Mutations in a minibinder designed against thiosulfate dehydrogenase

The starting design was a helical minibinder of 81 residues, modelled against a patch of loops and helices on thiosulfate dehydrogenase from Thermaceae. Nothing was tested at the bench, and all structures and effects on binding are a model's predictions.

Target sequence: MNRPSTLLLVLITTLVFAQPPAPSISTQAQRGMALVLQQCAACHGARLEGRYGPPLSGPHFLGRWGGRGAEELRRYILTRMPLGRAGSLSQEQTLDLLAYLLQANGVLHAETLNLEALPKLVLPRP

Starting binder sequence: MTEEEKNEIKEEAKENIKEIYEKVKEEGKVTKKEIKAFAAFMKKYNGLFDEDDYDWYLEKYVDEDNADLFLEFLKFLLENL

Computed backbone of the complex, before any changes:
């Protein structure tokens, strides 16, 4: 004779495997976010808020970089960061994390970033 | 720059950070003097130190009673050179 408790356990397993909302950032910026967490967050914070080093978003960041071109920021990251191992990021890695930083600061809205686009992108002033 | 020149710069950077570290550890505090020494290191090793970043580093790390956060940062740099 089958016990009714067994059938009840099967019904309880219908819990929804909820998916998060689809991200509103590009696949490139998603790779950039992973790179930031791996390569930058120890010093700059996982939310770009600053930690050992200054923030990578918000008023302090835009106070330094506002009115400057994204190409200038790209060269700075590529050649001067991460501190202590400058030059360790590839050009592709730098472009990916730059796409994330620009999205986090309201410059991009899901566009793919390439080298040809950079001279036309200027960071907003705070 | 040659690989040997890069290694010499890296070893010099480690020595400079160790000197700042030992001074701060002995004093148990961080003043503008220590941040000025760090800024000189940043210029020499990384080639640039922005005036806006200097003020941020002062606000972040100057602490007359506790040097732990700055010592953690210097140790982090030594481990990642």
């Amino acid at each position: 004779m089958n016990r009714p408790s067994t059938l009840l356990l099967v019904l309880i397993t219908t819990l929804v495997f909820a998916q998060p909302p689809a991200p509103s950032i590009s696949t490139q910026a998603q790779r950039g976010m992973a790179l930031v967490l791996q390569q930058c967050a120890a010093c700059h914070g996982a939310r770009l808020e600053g930690r050992y080093g200054p923030p990578l978003s918000g008023p302090h960041f835009l106070g330094r970089w506002g009115g400057r071109g994204a190409e200038e920021l790209r060269r700075y990251i590529l050649t001067r960061m991460p501190l202590g191992r400058a030059g360790s990021l590839s050009q592709e890695q730098t472009l990916d994390l730059l796409a994330y930083l620009l999205q986090a600061n309201g410059v991009l809205h899901a566009e793919t970033l390439n080298l040809e686009a950079l001279p036309k992108l200027v960071l907003p002033r705070p | 720059m040659t690989e040997e020149e890069k290694n010499e710069i890296k070893e010099e950077a480690k020595e400079n950070i160790k000197e700042i570290y030992e001074k701060v550890k002995e004093e148990g505090k961080v003043t503008k003097k220590e941040i000025k020494a760090f800024a000189a290191f940043m210029k020499k090793y990384n080639g640039l130190f922005d005036e806006d970043d200097y003020d941020w580093y002062l606000e972040k790390y100057v602490d007359e009673d506790n040097a732990d956060l700055f010592l953690e940062f210097l140790k982090f740099l030594l481990e990642n050179l």

Binder helices 3 and 4 gathered around target Y52, which was contacted by W56, Y61, E72, F73 and F76. Binder W56 also covered target G53, P54, P55 and H60, and binder F76 reached target A42 and C43. A second target loop, at L83 and G84, lay against binder M42, Y45 and N46 of helix 2 and against L77 and L81 near the binder's C terminus. Binder D50 and D53 formed salt bridges with target R64. Each mutant was compared with its parent, the best design up to that point.

The W56M+E72F mutant gave a large predicted loss. In the parent, binder W56 in helix 3 spread its indole over the target loop from Y52 to P55, and binder E72 in helix 4 lay against target Y52. The mutant could not be placed reliably, so its contacts were unknown and the loss could not be assigned to either mutation.

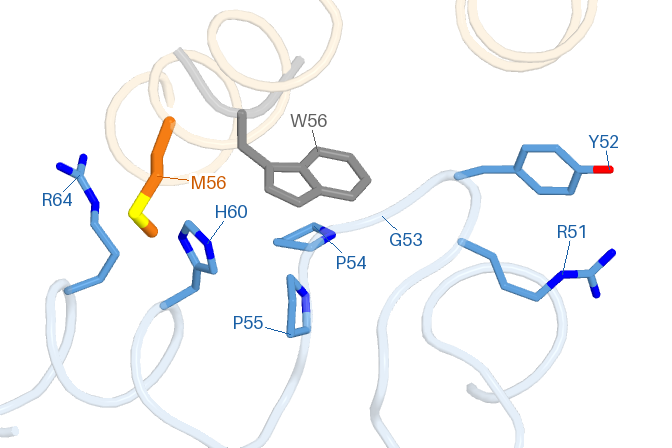
Binder W56M beside target Y52, G53, P54, P55 and H60, with the old side chain in gray, the new one in orange and target residues in blue. Only one of the repeated predictions is pictured each time, with dashes for its possible hydrogen bonds; a bond that most other predictions lack is treated as absent in the text.

D50N sharply reduced predicted binding. The amide at this binder loop position still touched target R64 and also met target Y76, but it could not form the salt bridge. Contacts changed elsewhere too: binder F49 replaced M42 against target L83, and binder K60 and E72 left target R51 and Y52, respectively. Giving up an ion pair without an adequate substitute may have unsettled the wider interface.

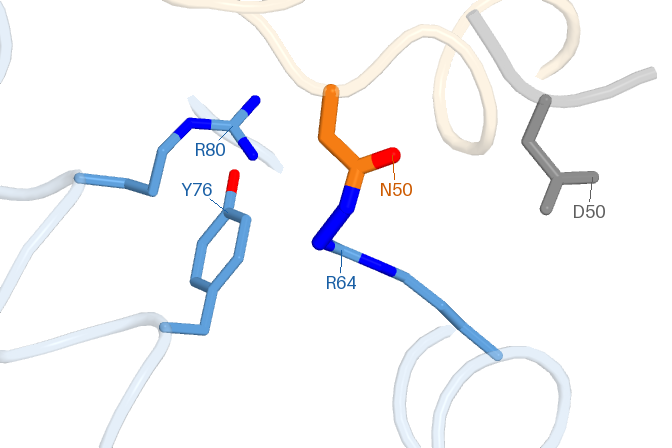
Binder D50N with target R64, Y76 and R80, the old binder superimposed on the new pose.

With G47R, predicted binding was essentially unchanged. The glycine, in a binder loop, only grazed target R80, and the arginine made similarly faint contact with target R80 and A86. The position appeared peripheral enough to accept a long, positive side chain. The mutation was not kept.

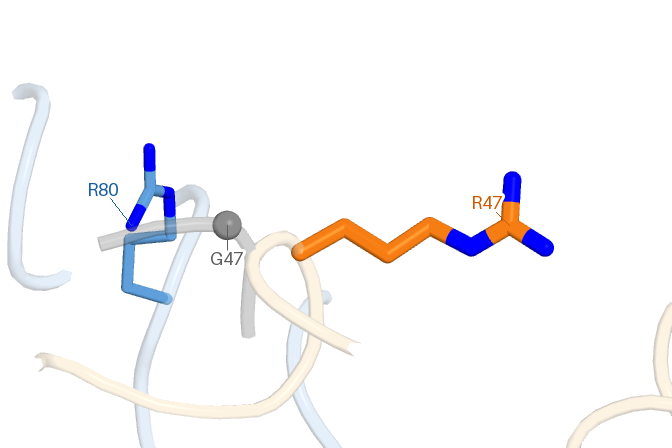
Binder G47R next to target R80.

The calculation strongly disfavored G47Q+W56N. Neither new residue held a consistent contact, and the binder shifted, bringing its Y57 against target G53 and H60 while its Y61 stopped packing against target Y52. A small polar amide is probably a poor cover for the proline-containing loop that the tryptophan had occupied, although a contribution from G47Q could not be excluded.

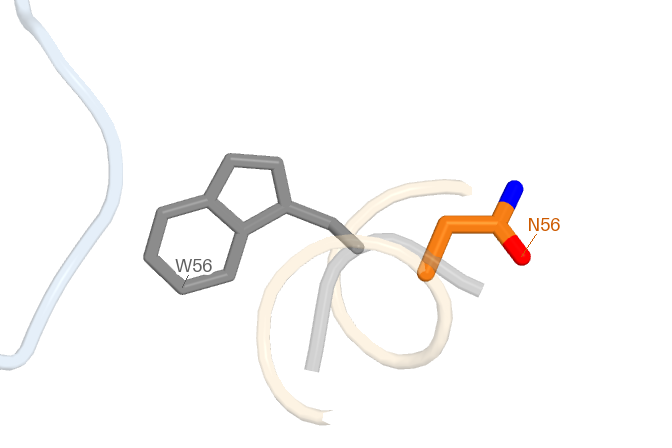
Binder W56N, with the old binder superimposed on the new pose and no target residue near enough to be drawn.

W56I alone was predicted to be neutral and was not adopted. Isoleucine retained target P54 and reached target R64, but gave up the tryptophan's other contacts. Meanwhile, binder D53 gained a hydrogen bond to target Y76, and binder E72 a salt bridge to target R51. A branched hydrophobic side chain could thus stand in for the ring, perhaps because neighboring residues made up the difference.

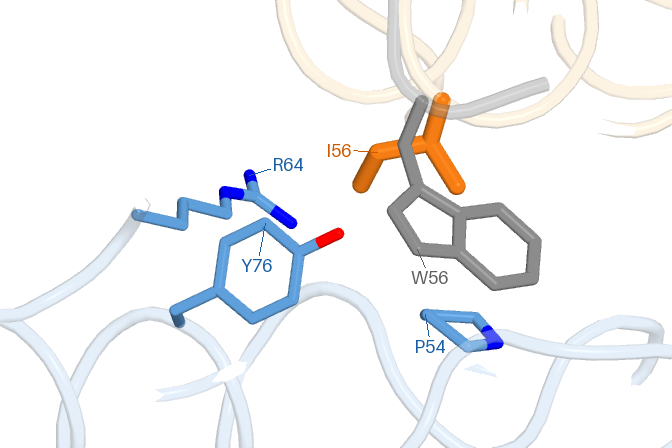
Binder W56I with target P54, R64 and Y76, the old binder overlaid on the new pose.

Y57V+L77K was expected to hurt binding severely. Binder Y57 in helix 3 had rested on target P54, and binder L77 in helix 4 on target L83. The model found no dependable arrangement for the mutant. Shortening one side chain may have left a gap, and the lysine may have put a charge against a nonpolar surface, but these effects were not separated.

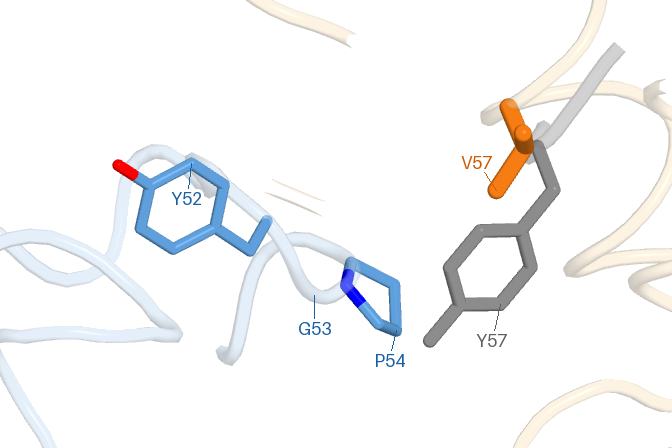
Binder Y57V near target Y52, G53 and P54.

A large predicted loss followed F73D. The phenylalanine in binder helix 4 had packed against target Y52, and with aspartate there the complex was no longer predicted with confidence. A short carboxylate offers little surface to a tyrosine ring and is costly to bury, which probably accounts for the result.

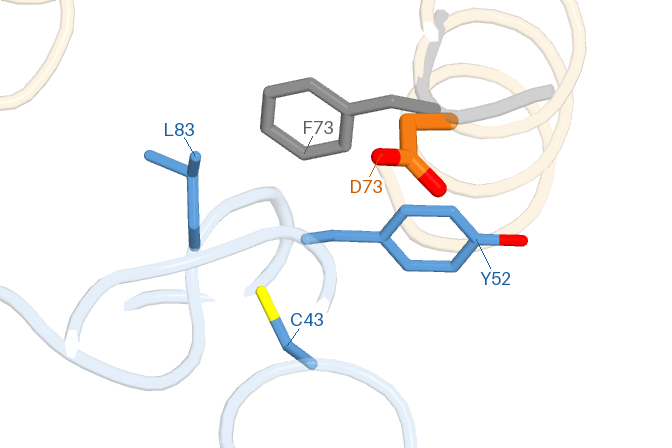
Binder F73D with target C43, Y52 and L83, the mutant placed on the parent's pose.

D50E+L81M improved predicted binding and became the new parent. Longer by a methylene group, binder E50 formed its salt bridge with target R80 instead of R64. At the binder's C terminus, methionine lay against target G84 much as leucine had. The change of arginine partner was the more visible difference and may have spread the binder's acids better over the basic surface, but neither mutation was examined alone.

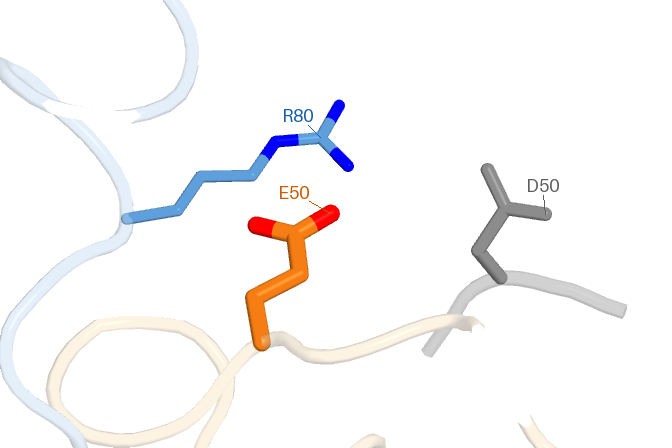
Binder D50E beside target R80, the old binder superimposed on the new pose.

For G47Y+K60D, predicted binding was greatly reduced. Binder G47 had only brushed target A86, whereas binder K60 in helix 3 had donated a hydrogen bond to the backbone of target R51. No reliable complex emerged. Aspartate lacks both the reach and the donor group of lysine, and tyrosine might have constrained the binder loop, so either could have contributed.

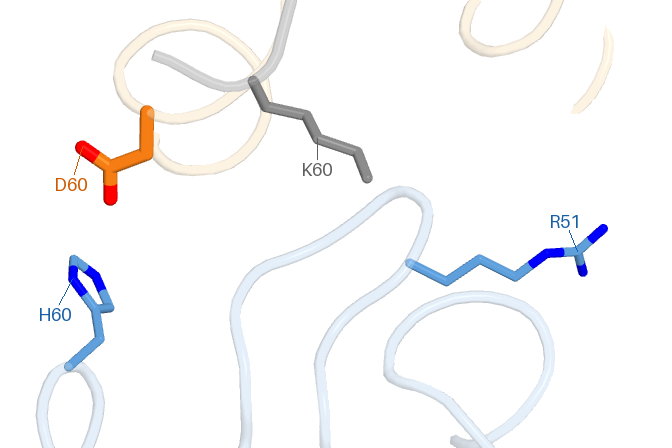
Binder K60D with target R51 and H60, the mutant placed on the parent's pose.

F73I was heavily disfavored by the calculation. Removing this binder ring from beside target Y52 again left the binding mode uncertain, even though the replacement was nonpolar. Together with F73D, this suggested that hydrophobicity alone was insufficient and that the site needed the size or flat shape of phenylalanine.

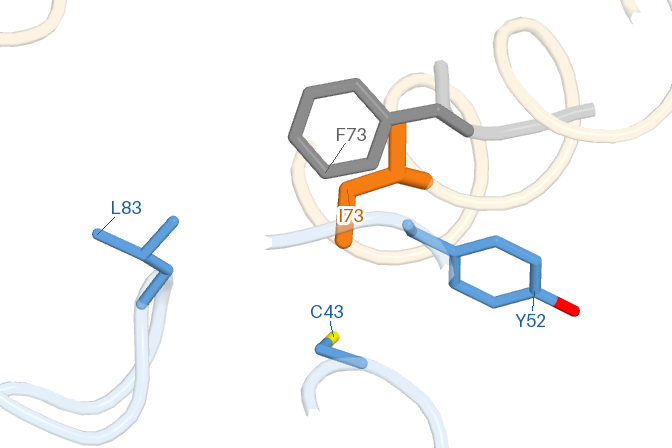
Binder F73I among target C43, Y52 and L83.

L48E produced a predicted gain and was carried forward. In the parent, this binder loop residue had packed against target G84 and shared a backbone hydrogen bond with it, while the glutamate only skimmed target R80. The local contacts therefore did not explain the gain. Nearby, however, binder N46 settled against target L83, and binder E50 gained a salt bridge to target R68 and packing with target Y76, although binder K60 lost its hydrogen bond to target R51. A rearranged loop, or more negative charge near the target's arginines, may have been responsible.

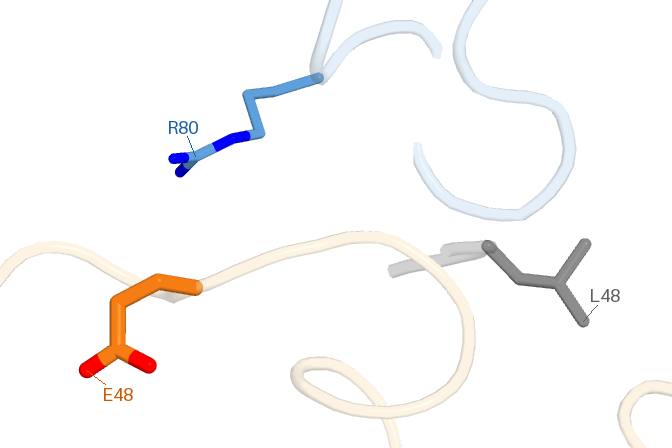
Binder L48E near target R80, the old binder overlaid on the new pose.

E50D+W56Y made no appreciable difference to predicted binding, and the parent was retained. The shorter acid paired with target R64 in place of R68 and lost contact with target Y76. Binder Y56 still covered target G53, P54 and H60 and added a hydrogen bond to the G53 backbone, but no longer reached target Y52 or P55. Binder D52 also acquired a salt bridge to target R64. Gains and losses apparently balanced.

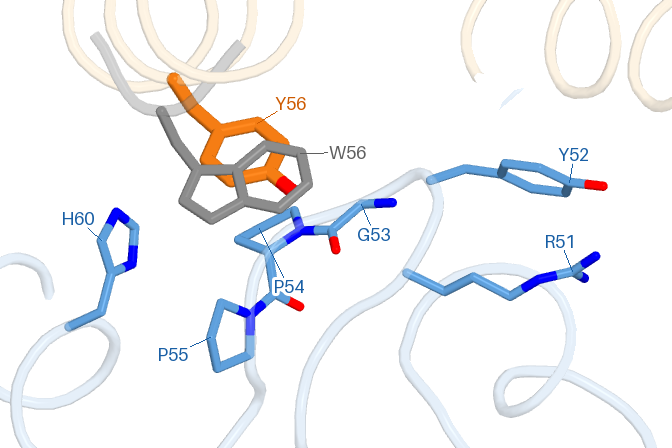
Binder W56Y alongside target Y52, G53, P54, P55 and H60.

The E50Y+N80W mutant showed neither a predicted gain nor a loss and was set aside. Binder Y50 gave up the salt bridge to target R68 but packed against target Y76 and R80, hydrogen bonding to the latter. In binder helix 4, N80 had scarcely met the target, whereas tryptophan lay across target Q39, P82, G84 and R85 and hydrogen bonded to the backbone of target L83. The added surface may have been offset by losses, as binder L77 left target L83 and binder W56 left target P55.

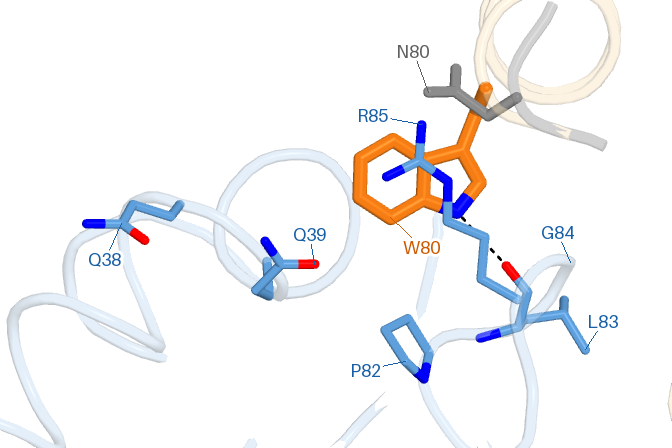
Binder N80W with target Q39, P82, L83, G84 and R85.

D53L+Y57F was favored by the calculation and replaced the parent. In binder helix 3, D53 had formed a salt bridge with target R64 and a hydrogen bond with target Y76. Leucine instead packed against target P54, the former partner of binder Y57, while F57 made only glancing contact with target Y52 and L83. Binder D52 took over the salt bridge to target R64, and binder E50 lost its contacts with target R64 and R68. A plausible reading is that the proline gained an aliphatic partner while a neighboring acid kept the arginine paired, though the share of each mutation was unresolved.

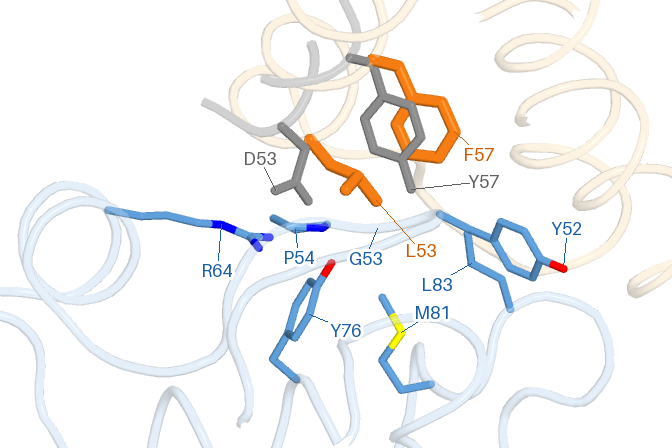
Binder D53L+Y57F with target Y52, P54, R64, Y76 and L83.

Predicted binding fell steeply with E48I+Y61A. Isoleucine in the binder loop made no lasting target contact, and alanine in helix 3 could not supply the hydrogen bond from binder Y61 to the backbone of target Y52. The binder moved, and its M42 and Y45 came away from target L83 and G84. Loss of the hydrogen bond, of the loop's charge, or of both could have caused the displacement.

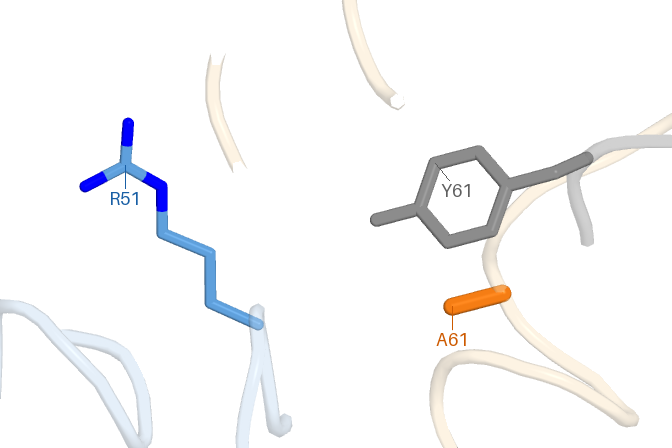
Binder Y61A near target R51, the old binder superimposed on the new pose.

W56F+M81L was expected to hurt binding, though less severely. Binder F56 kept target G53 and P54 but lost the tryptophan's contacts with target Y52 and H60, and binder L81 touched target G84 as methionine had. Reduced coverage with no compensating contacts was a possible cause. Because the smaller isoleucine had been tolerated at position 56 in an earlier parent, size alone was not an explanation, and the return to leucine may also have mattered.

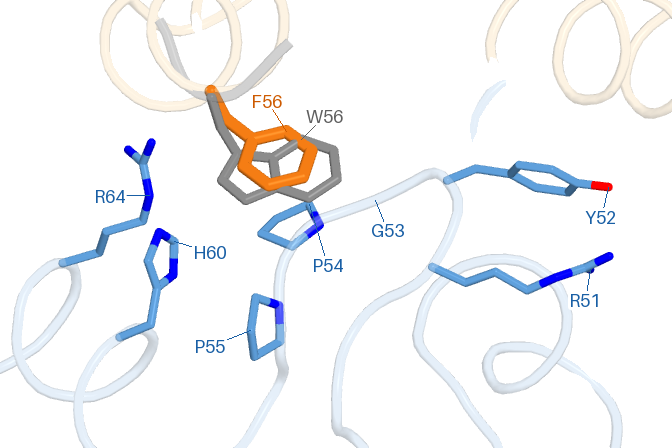
Binder W56F beside target Y52, G53, P54 and H60.

E48D+Y61I resulted in a large predicted loss. Binder D48 packed against target R80, but I61 had no stable contact, so the tyrosine's hydrogen bond to the target Y52 backbone was gone. Binder E72 also lost its hydrogen bond to target Y52, and binder W56 traded packing on that residue for hydrogen bonds to the backbone of target R51 and Y52. Both mutants lacking binder Y61 thus fared poorly, which pointed to the tyrosine, although both also altered position 48.

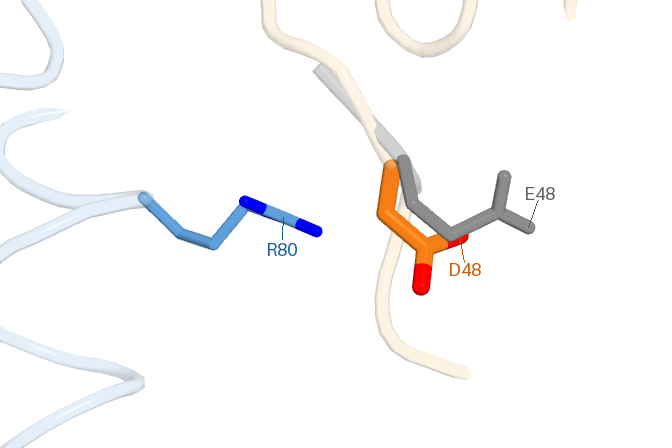
Binder E48D next to target R80.

E72K+F76Y left predicted binding about level and was not retained. In binder helix 4, lysine still lay against target Y52 but lost the glutamate's hydrogen bond to it and the salt bridge to target R51. Binder Y76 preserved the phenylalanine's packing with target A42, C43 and Y52, and binder Y61 gained packing with target Y52. The polar contacts of E72 seemed dispensable, unless the other changes masked their loss.

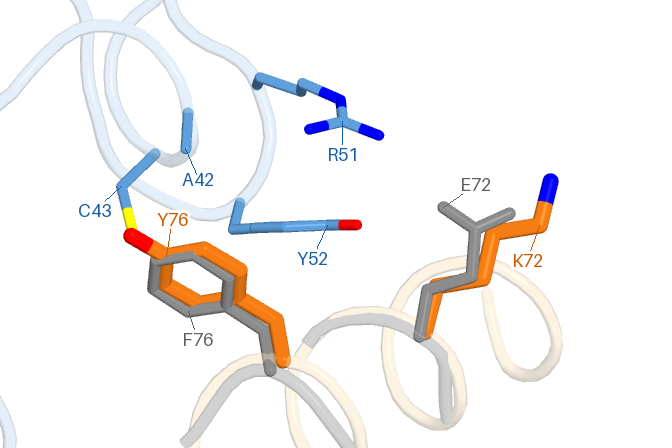
Binder E72K+F76Y with target A42, C43, R51 and Y52.

The best design overall carried L48E+D50E+D53L+Y57F+L81M. Its predicted binding was greatly improved over the start, and its interface was modelled with confidence.

Final binder sequence: MTEEEKNEIKEEAKENIKEIYEKVKEEGKVTKKEIKAFAAFMKKYNGEFEEDLYDWFLEKYVDEDNADLFLEFLKFLLENM

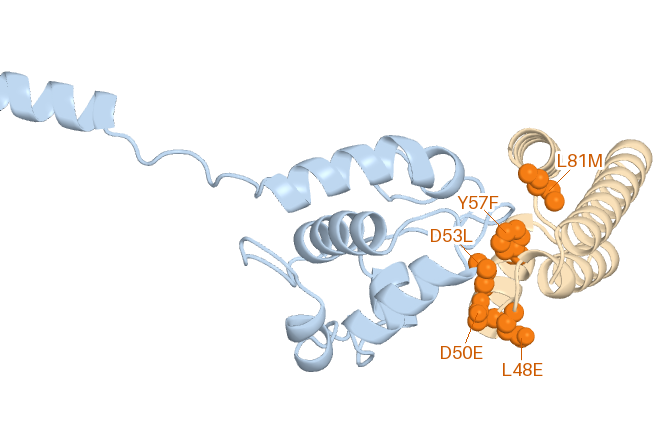
The whole final complex, with the target in pale blue, the binder in pale orange and the side chains that differ from the start as orange spheres.

Taken together, the predictions favor a binder that surrounds target Y52 with aromatic side chains: phenylalanine at binder position 73, phenylalanine or tyrosine at 76, and probably tyrosine at 61 to hydrogen bond with the target backbone. Over target P54, they favor nonpolar packing from binder L53, introduced together with F57, and from W56, where isoleucine and tyrosine were tolerated in earlier parents. Target L83 and G84 are covered by binder M42, F49 and M81, with binder Y45 and N46 hydrogen bonding to the loop's backbone. Facing target R64, R68 and R80, the favored arrangement has acids at binder positions 48, 50 and 52, although individual salt bridges could be exchanged or replaced by other contacts.

The predictions argue against aspartate or isoleucine at binder position 73 and asparagine at 50. On the weaker evidence of paired mutations, they also discourage removing binder Y61, placing methionine, asparagine or phenylalanine at 56, and introducing Y57V+L77K or G47Y+K60D. Extra bulk at the rim, as arginine at binder position 47 or tryptophan at 80 alongside E50Y, brought no predicted gain.